How does a small protein hold on to a surface where greasy side chains sit among charges and exposed backbone? The greasy groups need covering, yet every polar group that loses its water needs a new partner. That was the problem posed by this site on a DUF6228 family protein from Actinomycetes.

The target sequence was: MTIPARLPAGTFVKLERCRRPHDDALGLFGARVEAPGLSASLEVETLNGDGLDSFVQSLGNDFRGWTDERIWASFRGDLELRASHSGRLIWLSWTLRFPEPTEEDPAVWTATVRVHLTPGEDLRVFNSDVAAFLNV

The starting design, a 72-residue minibinder, was: MRKRFALFKTAEQFARALAEEVREYPGMTDEEIREGAREYITEQLKKAPHNGLSLERATDAMLALYKRFLAQ

The two are predicted to dock like this:
């Protein structure tokens, strides 16, 4: 699935190849971020999606606005989503970290792409897409 | 008796190792097995801020994975 994104051209965030290799709670998917001069990807491991669908649903429930950032991360810290509401737009910062950080060792590299959605239609599509993507 | 769980980089590796340990030590109680899984999840959750992921739900998910590997 491609996250809805507005400007600039060639910028996108993609979650892809969601699967459960053992037909249970262990889920794997690829995360890819693209922007002019930036291309990064890694494999994300989750347990039942680490609640990404519930997190996005909570953003939809508060479409009128919220203060501060709301933060989701995969349980190993290799994928992070930060969401903020500016009143007219929802800003999503997608961060990849490789390898997953530990208390003692930070990631070797990180990559962040920031995109935005409208609070109504785009956010509703995003919520539906995430739910369908994780339901495999 | 239990292996050092902090050495496992992935949930799959941990769950397989837990199943191997239970086969080697069949006297391990369900409470001991669950505590091992909870310890692993607790250490992983220190790596990044989280919202929406319950320690107990993640531990339940890990035990389901472990049981699948134990049955192999």
């Amino acid at each position: 699935m491609t996250i809805p994104a507005r400007l600039p051209a060639g910028t996108f965030v993609k979650l892809e190849r969601c699967r459960r290799p053992h037909d249970d709670a262990l889920g794997l998917f690829g995360a890819r971020v693209e922007a002019p001069g930036l291309s990064a990807s890694l494999e994300v491991e989750t347990l039942n999606g680490d609640g990404l669908d519930s997190f996005v649903q909570s953003l939809g429930n508060d479409f009128r606005g919220w203060t501060d950032e709301r933060i989701w991360a995969s349980f190993r810290g290799d994928l992070e989503l930060r969401a903020s509401h500016s009143g007219r737009l929802i800003w999503l910062s997608w961060t990849l970290r490789f390898p997953e950080p530990t208390e003692e060792d930070p990631a070797v590299w990180t990559a962040t792409v920031r995109v935005h959605l409208t609070p109504g239609e785009d956010l509703r599509v995003f919520n539906s897409d995430v739910a369908a993507f994780l339901n495999v | 008796m239990r292996k050092r769980f902090a050495l496992f980089k992935t949930a799959e590796q941990f769950a397989r190792a837990l199943a191997e340990e239970v086969r080697e030590y069949p006297g391990m109680t369900d409470e001991e097995i669950r505590e091992g899984a909870r310890e692993y999840i607790t250490e992983q959750l220190k790596k990044a801020p989280h919202n929406g992921l319950s320690l107990e739900r993640a531990t339940d998910a890990m035990l389901a994975l472990y049981k699948r590997f134990l049955a192999q």

Every effect I describe rests on a prediction model's assessment of the interface, so structures and outcomes alike were computed rather than measured.

At the outset, the binder's helix 3 and the loop after it lay against the target's Phe75 and its neighbours. Helix 4 met the target's His22, Asp24, Leu26 and Leu47, while the start of helix 2 reached its Glu45 and His22. Each mutant carried substitutions in the working design, meaning the best binder up to that point.

With glutamine in place of Glu12 and aspartate in place of Leu45, the first mutant was a weaker predicted binder than the working design. Glu12, in helix 2, had hydrogen-bonded to the target's His22, and Leu45, in helix 3, had grazed the target's Phe75. The mutant could not be placed reliably, so I can only infer that a charge beside that ring, or an altered bond to the histidine, was costly.

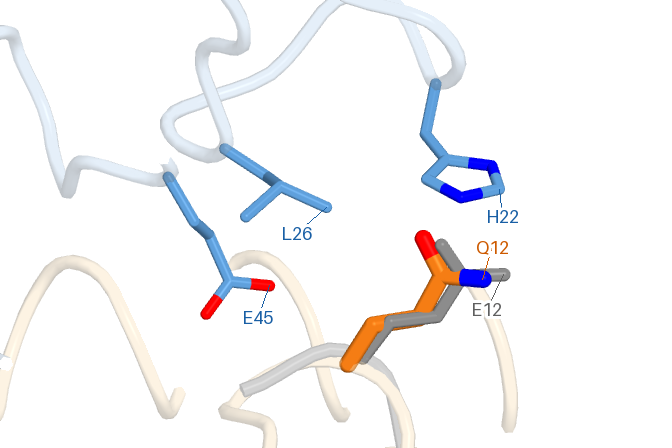
Glutamine in place of Glu12, overlaid on the earlier pose near target His22, Leu26 and Glu45, with the old side chain gray, the new one orange and target residues blue. Here and below, any dashes link polar atoms that lie close in one sampled model; the text counts only contacts that most of the models share.

Histidine in place of Thr10 and lysine in place of Leu53, set against the working design, came out far weaker in prediction. Both were loop positions: Thr10 had been peripheral, whereas Leu53 had rested on the target's Asp50 and Phe75. No trustworthy pose emerged, but lysine may have been a poor cover for the aromatic ring.

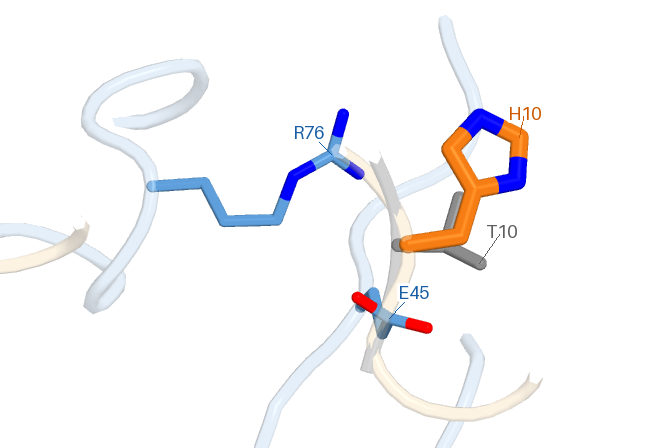
Histidine in place of Thr10, overlaid on the earlier pose near target Glu45 and Arg76.

With lysine in place of His50 and valine in place of Ala64, the binder was expected to grip more loosely. His50 had lain against the target's Phe75 and hydrogen-bonded to the backbone of its Ala73, while Ala64, in helix 4, had hardly reached its Asp24. Losing the histidine's fit was a plausible cause, though the new contacts were uncertain.

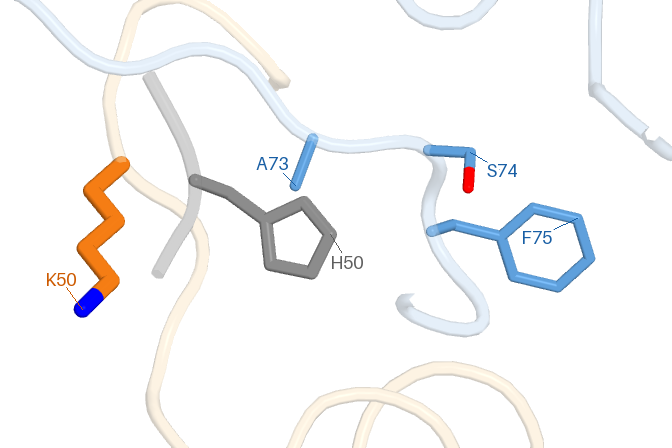
Lysine in place of His50, overlaid on the earlier pose near target Ala73, Ser74 and Phe75.

Computed affinity declined with glutamate in place of Lys46 and isoleucine in place of Leu53. Lys46, in helix 3, had sat just within reach of the target's Glu103, so an acid there might have been repelled. Isoleucine kept position 53 greasy but branched closer to the backbone, perhaps fitting the target's Phe75 less well. There was no dependable structure to test either idea.

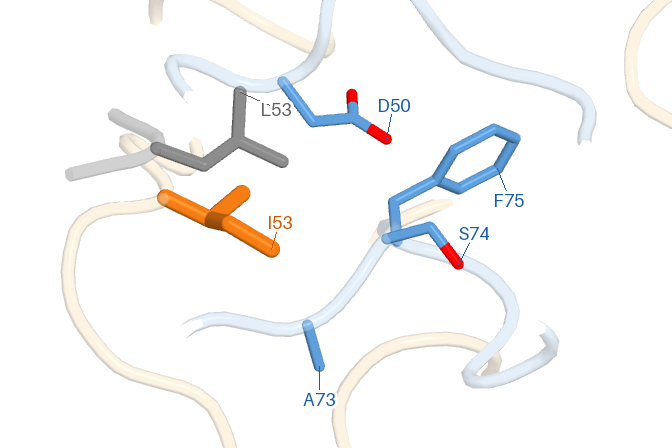
Isoleucine in place of Leu53, with target Asp50, Ala73, Ser74 and Phe75.

With isoleucine in place of Leu45 and, again, glutamate in place of Lys46, contact with the target was predicted to weaken. The original residues had only brushed the target's Phe75 and Glu103, and the new pose was unresolved. Suspicion fell on the recurring charge reversal, although it was never tested alone.

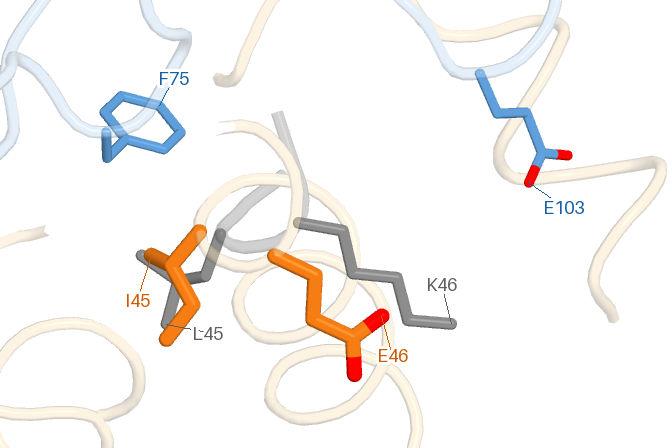
Isoleucine in place of Leu45 and glutamate in place of Lys46, with target Phe75 and Glu103.

Tyrosine in place of Lys46 and arginine in place of Pro49 made a much weaker binder in the model. Pro49 had scarcely met the target's Ile71 and Ala73, so the old contacts did not explain so large a loss, and no reliable new ones were available. Proline restricts the backbone, and it may have held the binder's loop in shape.

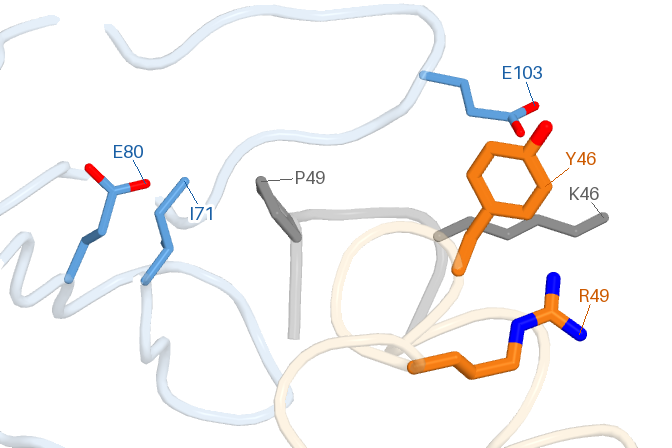
Tyrosine in place of Lys46 and arginine in place of Pro49, overlaid on the earlier pose near target Ile71, Glu80 and Glu103.

For threonine in place of Arg16 and methionine in place of His50, the prediction against the working design was weaker binding. Arg16, in helix 2, had only skimmed the target's His22. Methionine could offer bulk but little hydrogen bonding near the target's Ala73, a possible explanation that the uncertain pose left open.

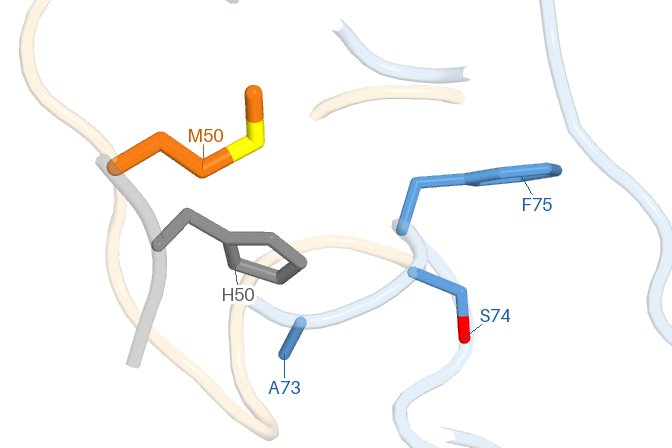
Methionine in place of His50, overlaid on the earlier pose near target Ala73, Ser74 and Phe75.

Once glutamate stood in place of Lys46 and lysine in place of Asn51, the modelled grip loosened. The binder's loop residue Asn51 had touched the target's Phe55 and hydrogen-bonded to the backbone of its Ile71. A long lysine probably could not mimic that short amide, but the mutant had no clear placement, and the glutamate remained a suspect too.

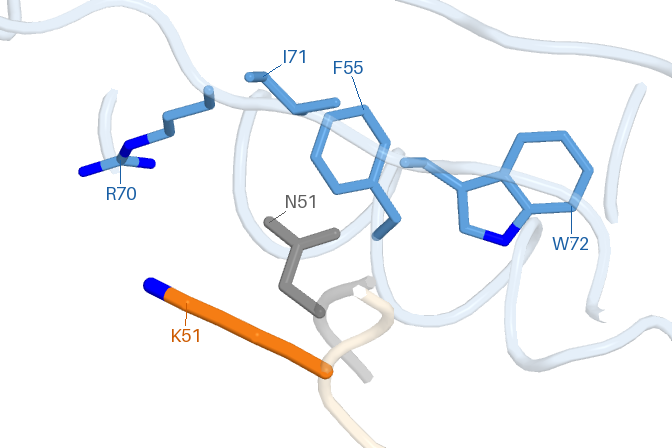
Lysine in place of Asn51, with target Phe55, Arg70, Ile71 and Trp72.

In silico, affinity fell sharply with valine in place of Thr10 and glutamate in place of Ala11. The backbone of Ala11, in helix 2, had hydrogen-bonded to the target's Glu45. Although the model settled on no convincing arrangement, the old one suggested that the substitution would crowd one acid against another.

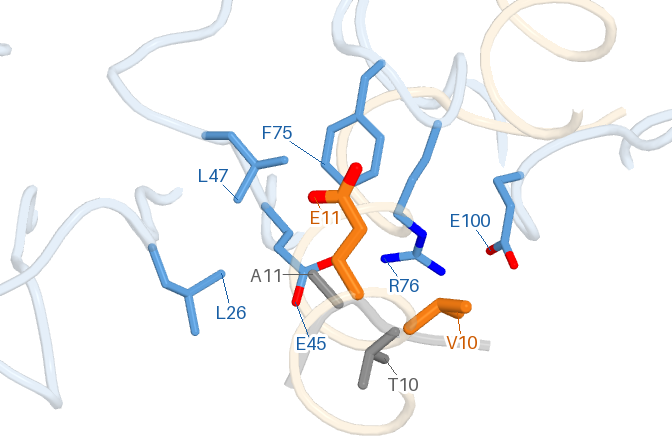
Glutamate in place of Ala11 and valine in place of Thr10, overlaid on the earlier pose near target Glu45, Leu47, Phe75 and Arg76.

With leucine in place of Asn51 and asparagine in place of Gly52, the interaction was expected to weaken. Leucine had no amide to bond to the backbone of the target's Ile71. Gly52 had lightly touched the target's Gly51, and may have allowed a turn that other residues resist. Without a credible pose, both remained conjectures.

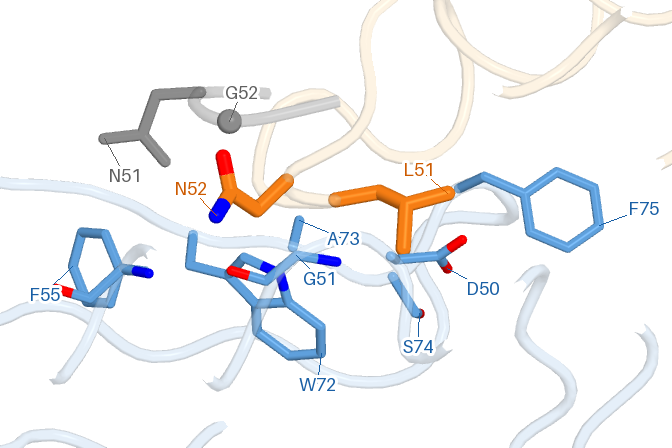
Leucine in place of Asn51 and asparagine in place of Gly52, overlaid on the earlier pose near target Asp50, Gly51, Phe55 and Trp72.

The mutant with arginine in place of Ala11 and alanine in place of Glu12 was a far weaker predicted binder. Its position was poorly defined, but alanine could not have kept Glu12's side-chain bond to the target's His22. Large residues of either charge at binder position 11 had now accompanied steep losses, suggesting that space there was tight.

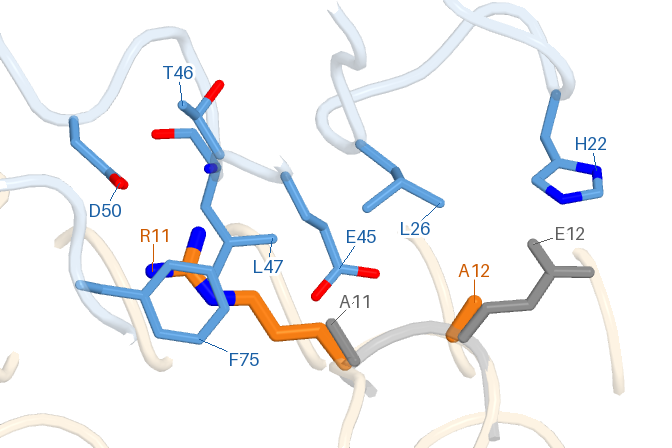
Arginine in place of Ala11 and alanine in place of Glu12, overlaid on the earlier pose near target His22, Glu45, Leu47 and Phe75.

Glutamate in place of Leu45 and alanine in place of Pro49, compared with the working design, gave far weaker computed binding. The old contacts, to the target's Phe75, Ile71 and Ala73, had been slight, and the new ones could not be trusted. Two earlier suspicions fitted: an acid beside the aromatic ring, and a loop deprived of its proline.

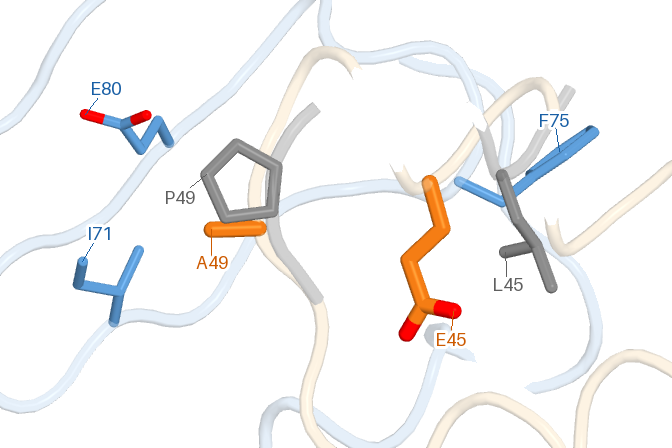
Alanine in place of Pro49 and glutamate in place of Leu45, with target Ile71, Phe75 and Glu80.

The working design was thus still the starting sequence. Given leucine in place of Ala61 and tyrosine in place of Arg68, both in helix 4, it was predicted to grip far more tightly. Leucine kept alanine's contact with the target's Leu47 and extended to its Asn48. Tyrosine still leaned on the target's His22, but gave up arginine's hydrogen bond to that residue's backbone and its salt bridge with the target's Asp24.

Elsewhere, the binder's Ala11 and Ala48 met the target's Phe75, and His50 reached the target's Ile71, while the binder's Lys47 stopped packing against the target's Arg76, Glu100 and Pro101. Better nonpolar packing apparently outweighed the lost polar bonds, though neither substitution could be credited alone. Both were carried forward.

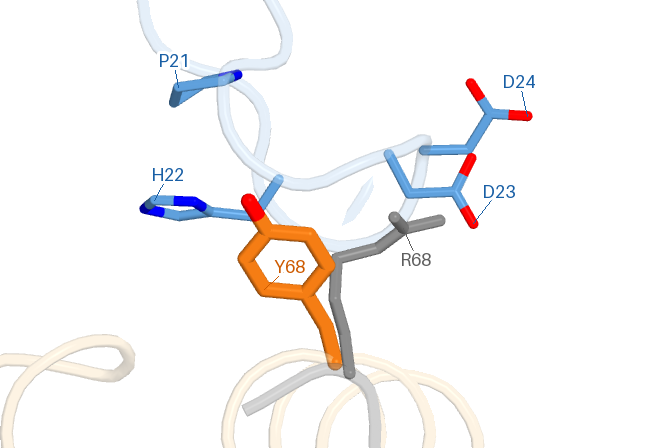
Tyrosine in place of Arg68, with target Pro21, His22, Asp23 and Asp24.

With serine in place of Ala48 and histidine in place of Tyr68, computed affinity improved over that new working design. In the binder's loop, serine stayed against the target's Phe75 and added a hydrogen bond to the backbone of its Ser74, a job suited to a small hydroxyl. Histidine touched the target's Asp24 as well as its His22.

The binder's Tyr40, Ile41 and Leu45 also closed around the target's Phe75, while Ala11 withdrew from it. The gain could have come from the new bond, the fuller cover of the ring or the histidine's fit. Both substitutions entered the working design.

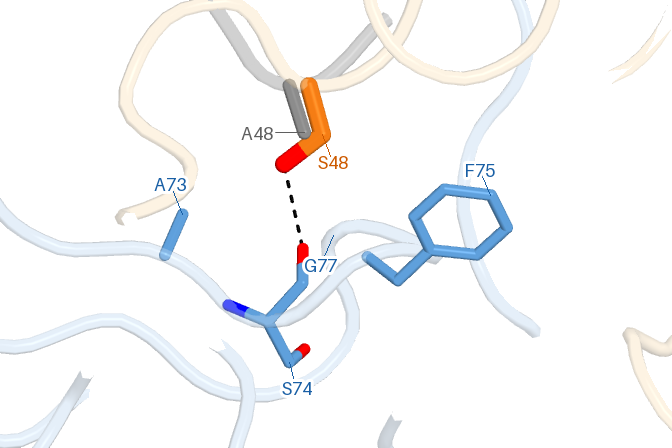
Serine in place of Ala48, with target Ala73, Ser74, Phe75 and Gly77.

With arginine in place of both Gln44 and His50, contact was expected to weaken greatly. Arg44, in helix 3, kept touching the target's Phe75 but now also met its Arg76, bringing like charges together. Arg50 retained the contact with the target's Ile71 and the backbone-to-backbone bond with its Ala73, but lost its Trp72. Farther away, the backbone bonds from binder Lys9 to target Arg76 and from binder Glu12 to target Glu45 disappeared, perhaps because repulsion had disturbed that edge.

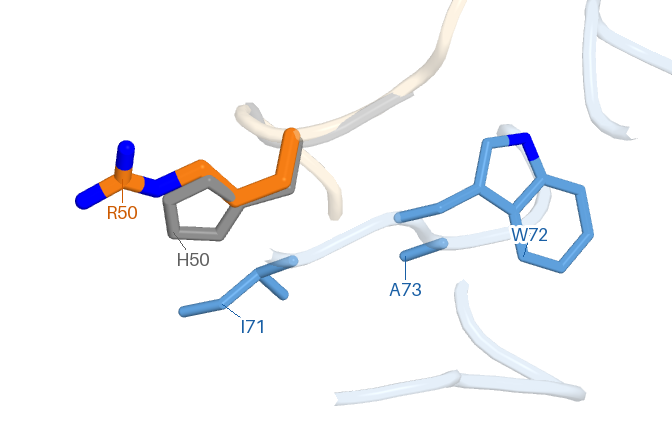
Arginine in place of His50, with target Ile71, Trp72 and Ala73.

Serine in place of Thr10 and arginine in place of His68 yielded a weaker predicted binder than the working design. Each gained a hydrogen bond, serine to the target's Glu45 and arginine to the backbone of its His22. However, the histidine's packing was gone, as were the backbone bonds from the binder's Lys9 and Glu12 and the contact of its Leu45 with the target's Phe75. The new bonds seemingly did not repay those losses.

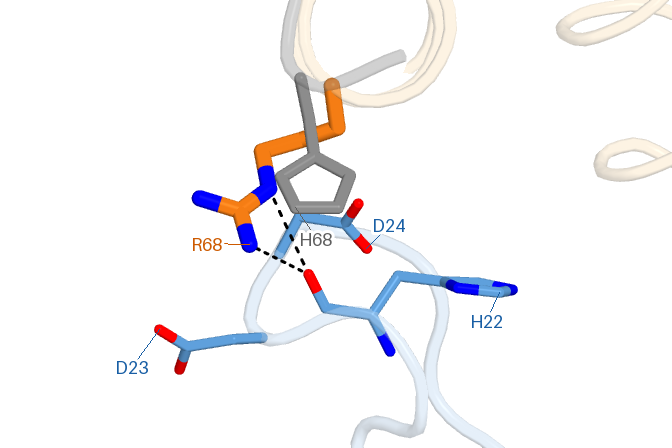
Arginine in place of His68, with target His22, Asp23 and Asp24.

Arginine in place of His50 and valine in place of Leu65, measured only by prediction against the working design, came out about equivalent. Arg50 again kept the backbone bond to the target's Ala73 and lost its Trp72. In helix 4, valine touched the target's Asp24 and Ala25 as well as Leu26, while the binder's Tyr40 left the target's Phe75.

Either both substitutions were nearly neutral or they offset each other, and neither was kept. The result also made Arg44 the likelier cause of the earlier steep loss.

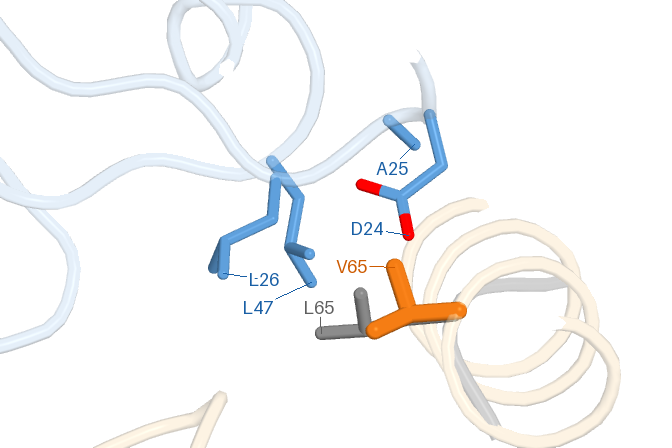
Valine in place of Leu65, with target Asp24, Ala25, Leu26 and Leu47.

Modelled affinity declined with arginine in place of both His50 and His68. Arg50 behaved as before. Arg68 hydrogen-bonded to the backbone of the target's His22 and Asp23 and touched its Asp24, but no longer packed against His22. Both mutants that restored this arginine had lost ground, which suggested that a ring suited the position better.

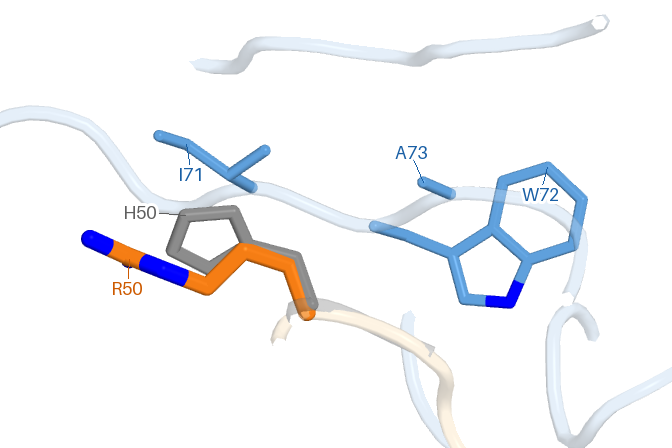
Arginine in place of His50, with target Ile71, Trp72 and Ala73.

The best design overall therefore had serine in place of Ala48, leucine in place of Ala61 and histidine in place of Arg68. Its interface was modelled with confidence, and its predicted binding was far stronger than at the start.

Its sequence was: MRKRFALFKTAEQFARALAEEVREYPGMTDEEIREGAREYITEQLKKSPHNGLSLERATDLMLALYKHFLAQ

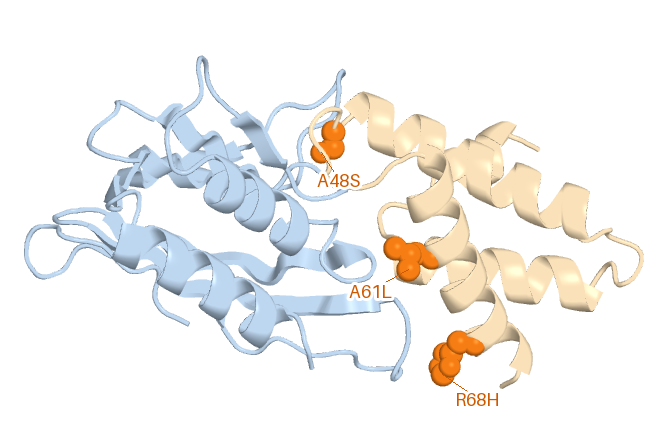
The whole final complex, with the target pale blue, the binder pale orange and the side chains that differ from the start as orange spheres.

So what did this target want from a binder? The predictions favored a largely nonpolar enclosure for its Phe75, built from the binder's Tyr40, Ile41, Gln44 and Leu45, with a small hydroxyl at position 48 to reach the target's backbone. In the following loop, they favored keeping Pro49, Asn51, Gly52 and Leu53, the last three lying against the target's Asp50. Binder position 50 bonded to the target's Ala73 through its backbone, and tolerated arginine in one pairing.

On helix 4, the predictions favored leucine at 61 against the target's Leu47, an aliphatic residue at 65 against its Leu26, and rings at 68 and 69 against its His22. On helix 2, they favored a small Ala11 beside the target's Glu45, with Glu12 bonding to its His22. They argued against acids at binder positions 45 and 46, bulky charges at 11, lysine at 51 or 53, and arginine at 44 or 68. Because the substitutions always came in pairs, each of these single-position preferences remained an inference.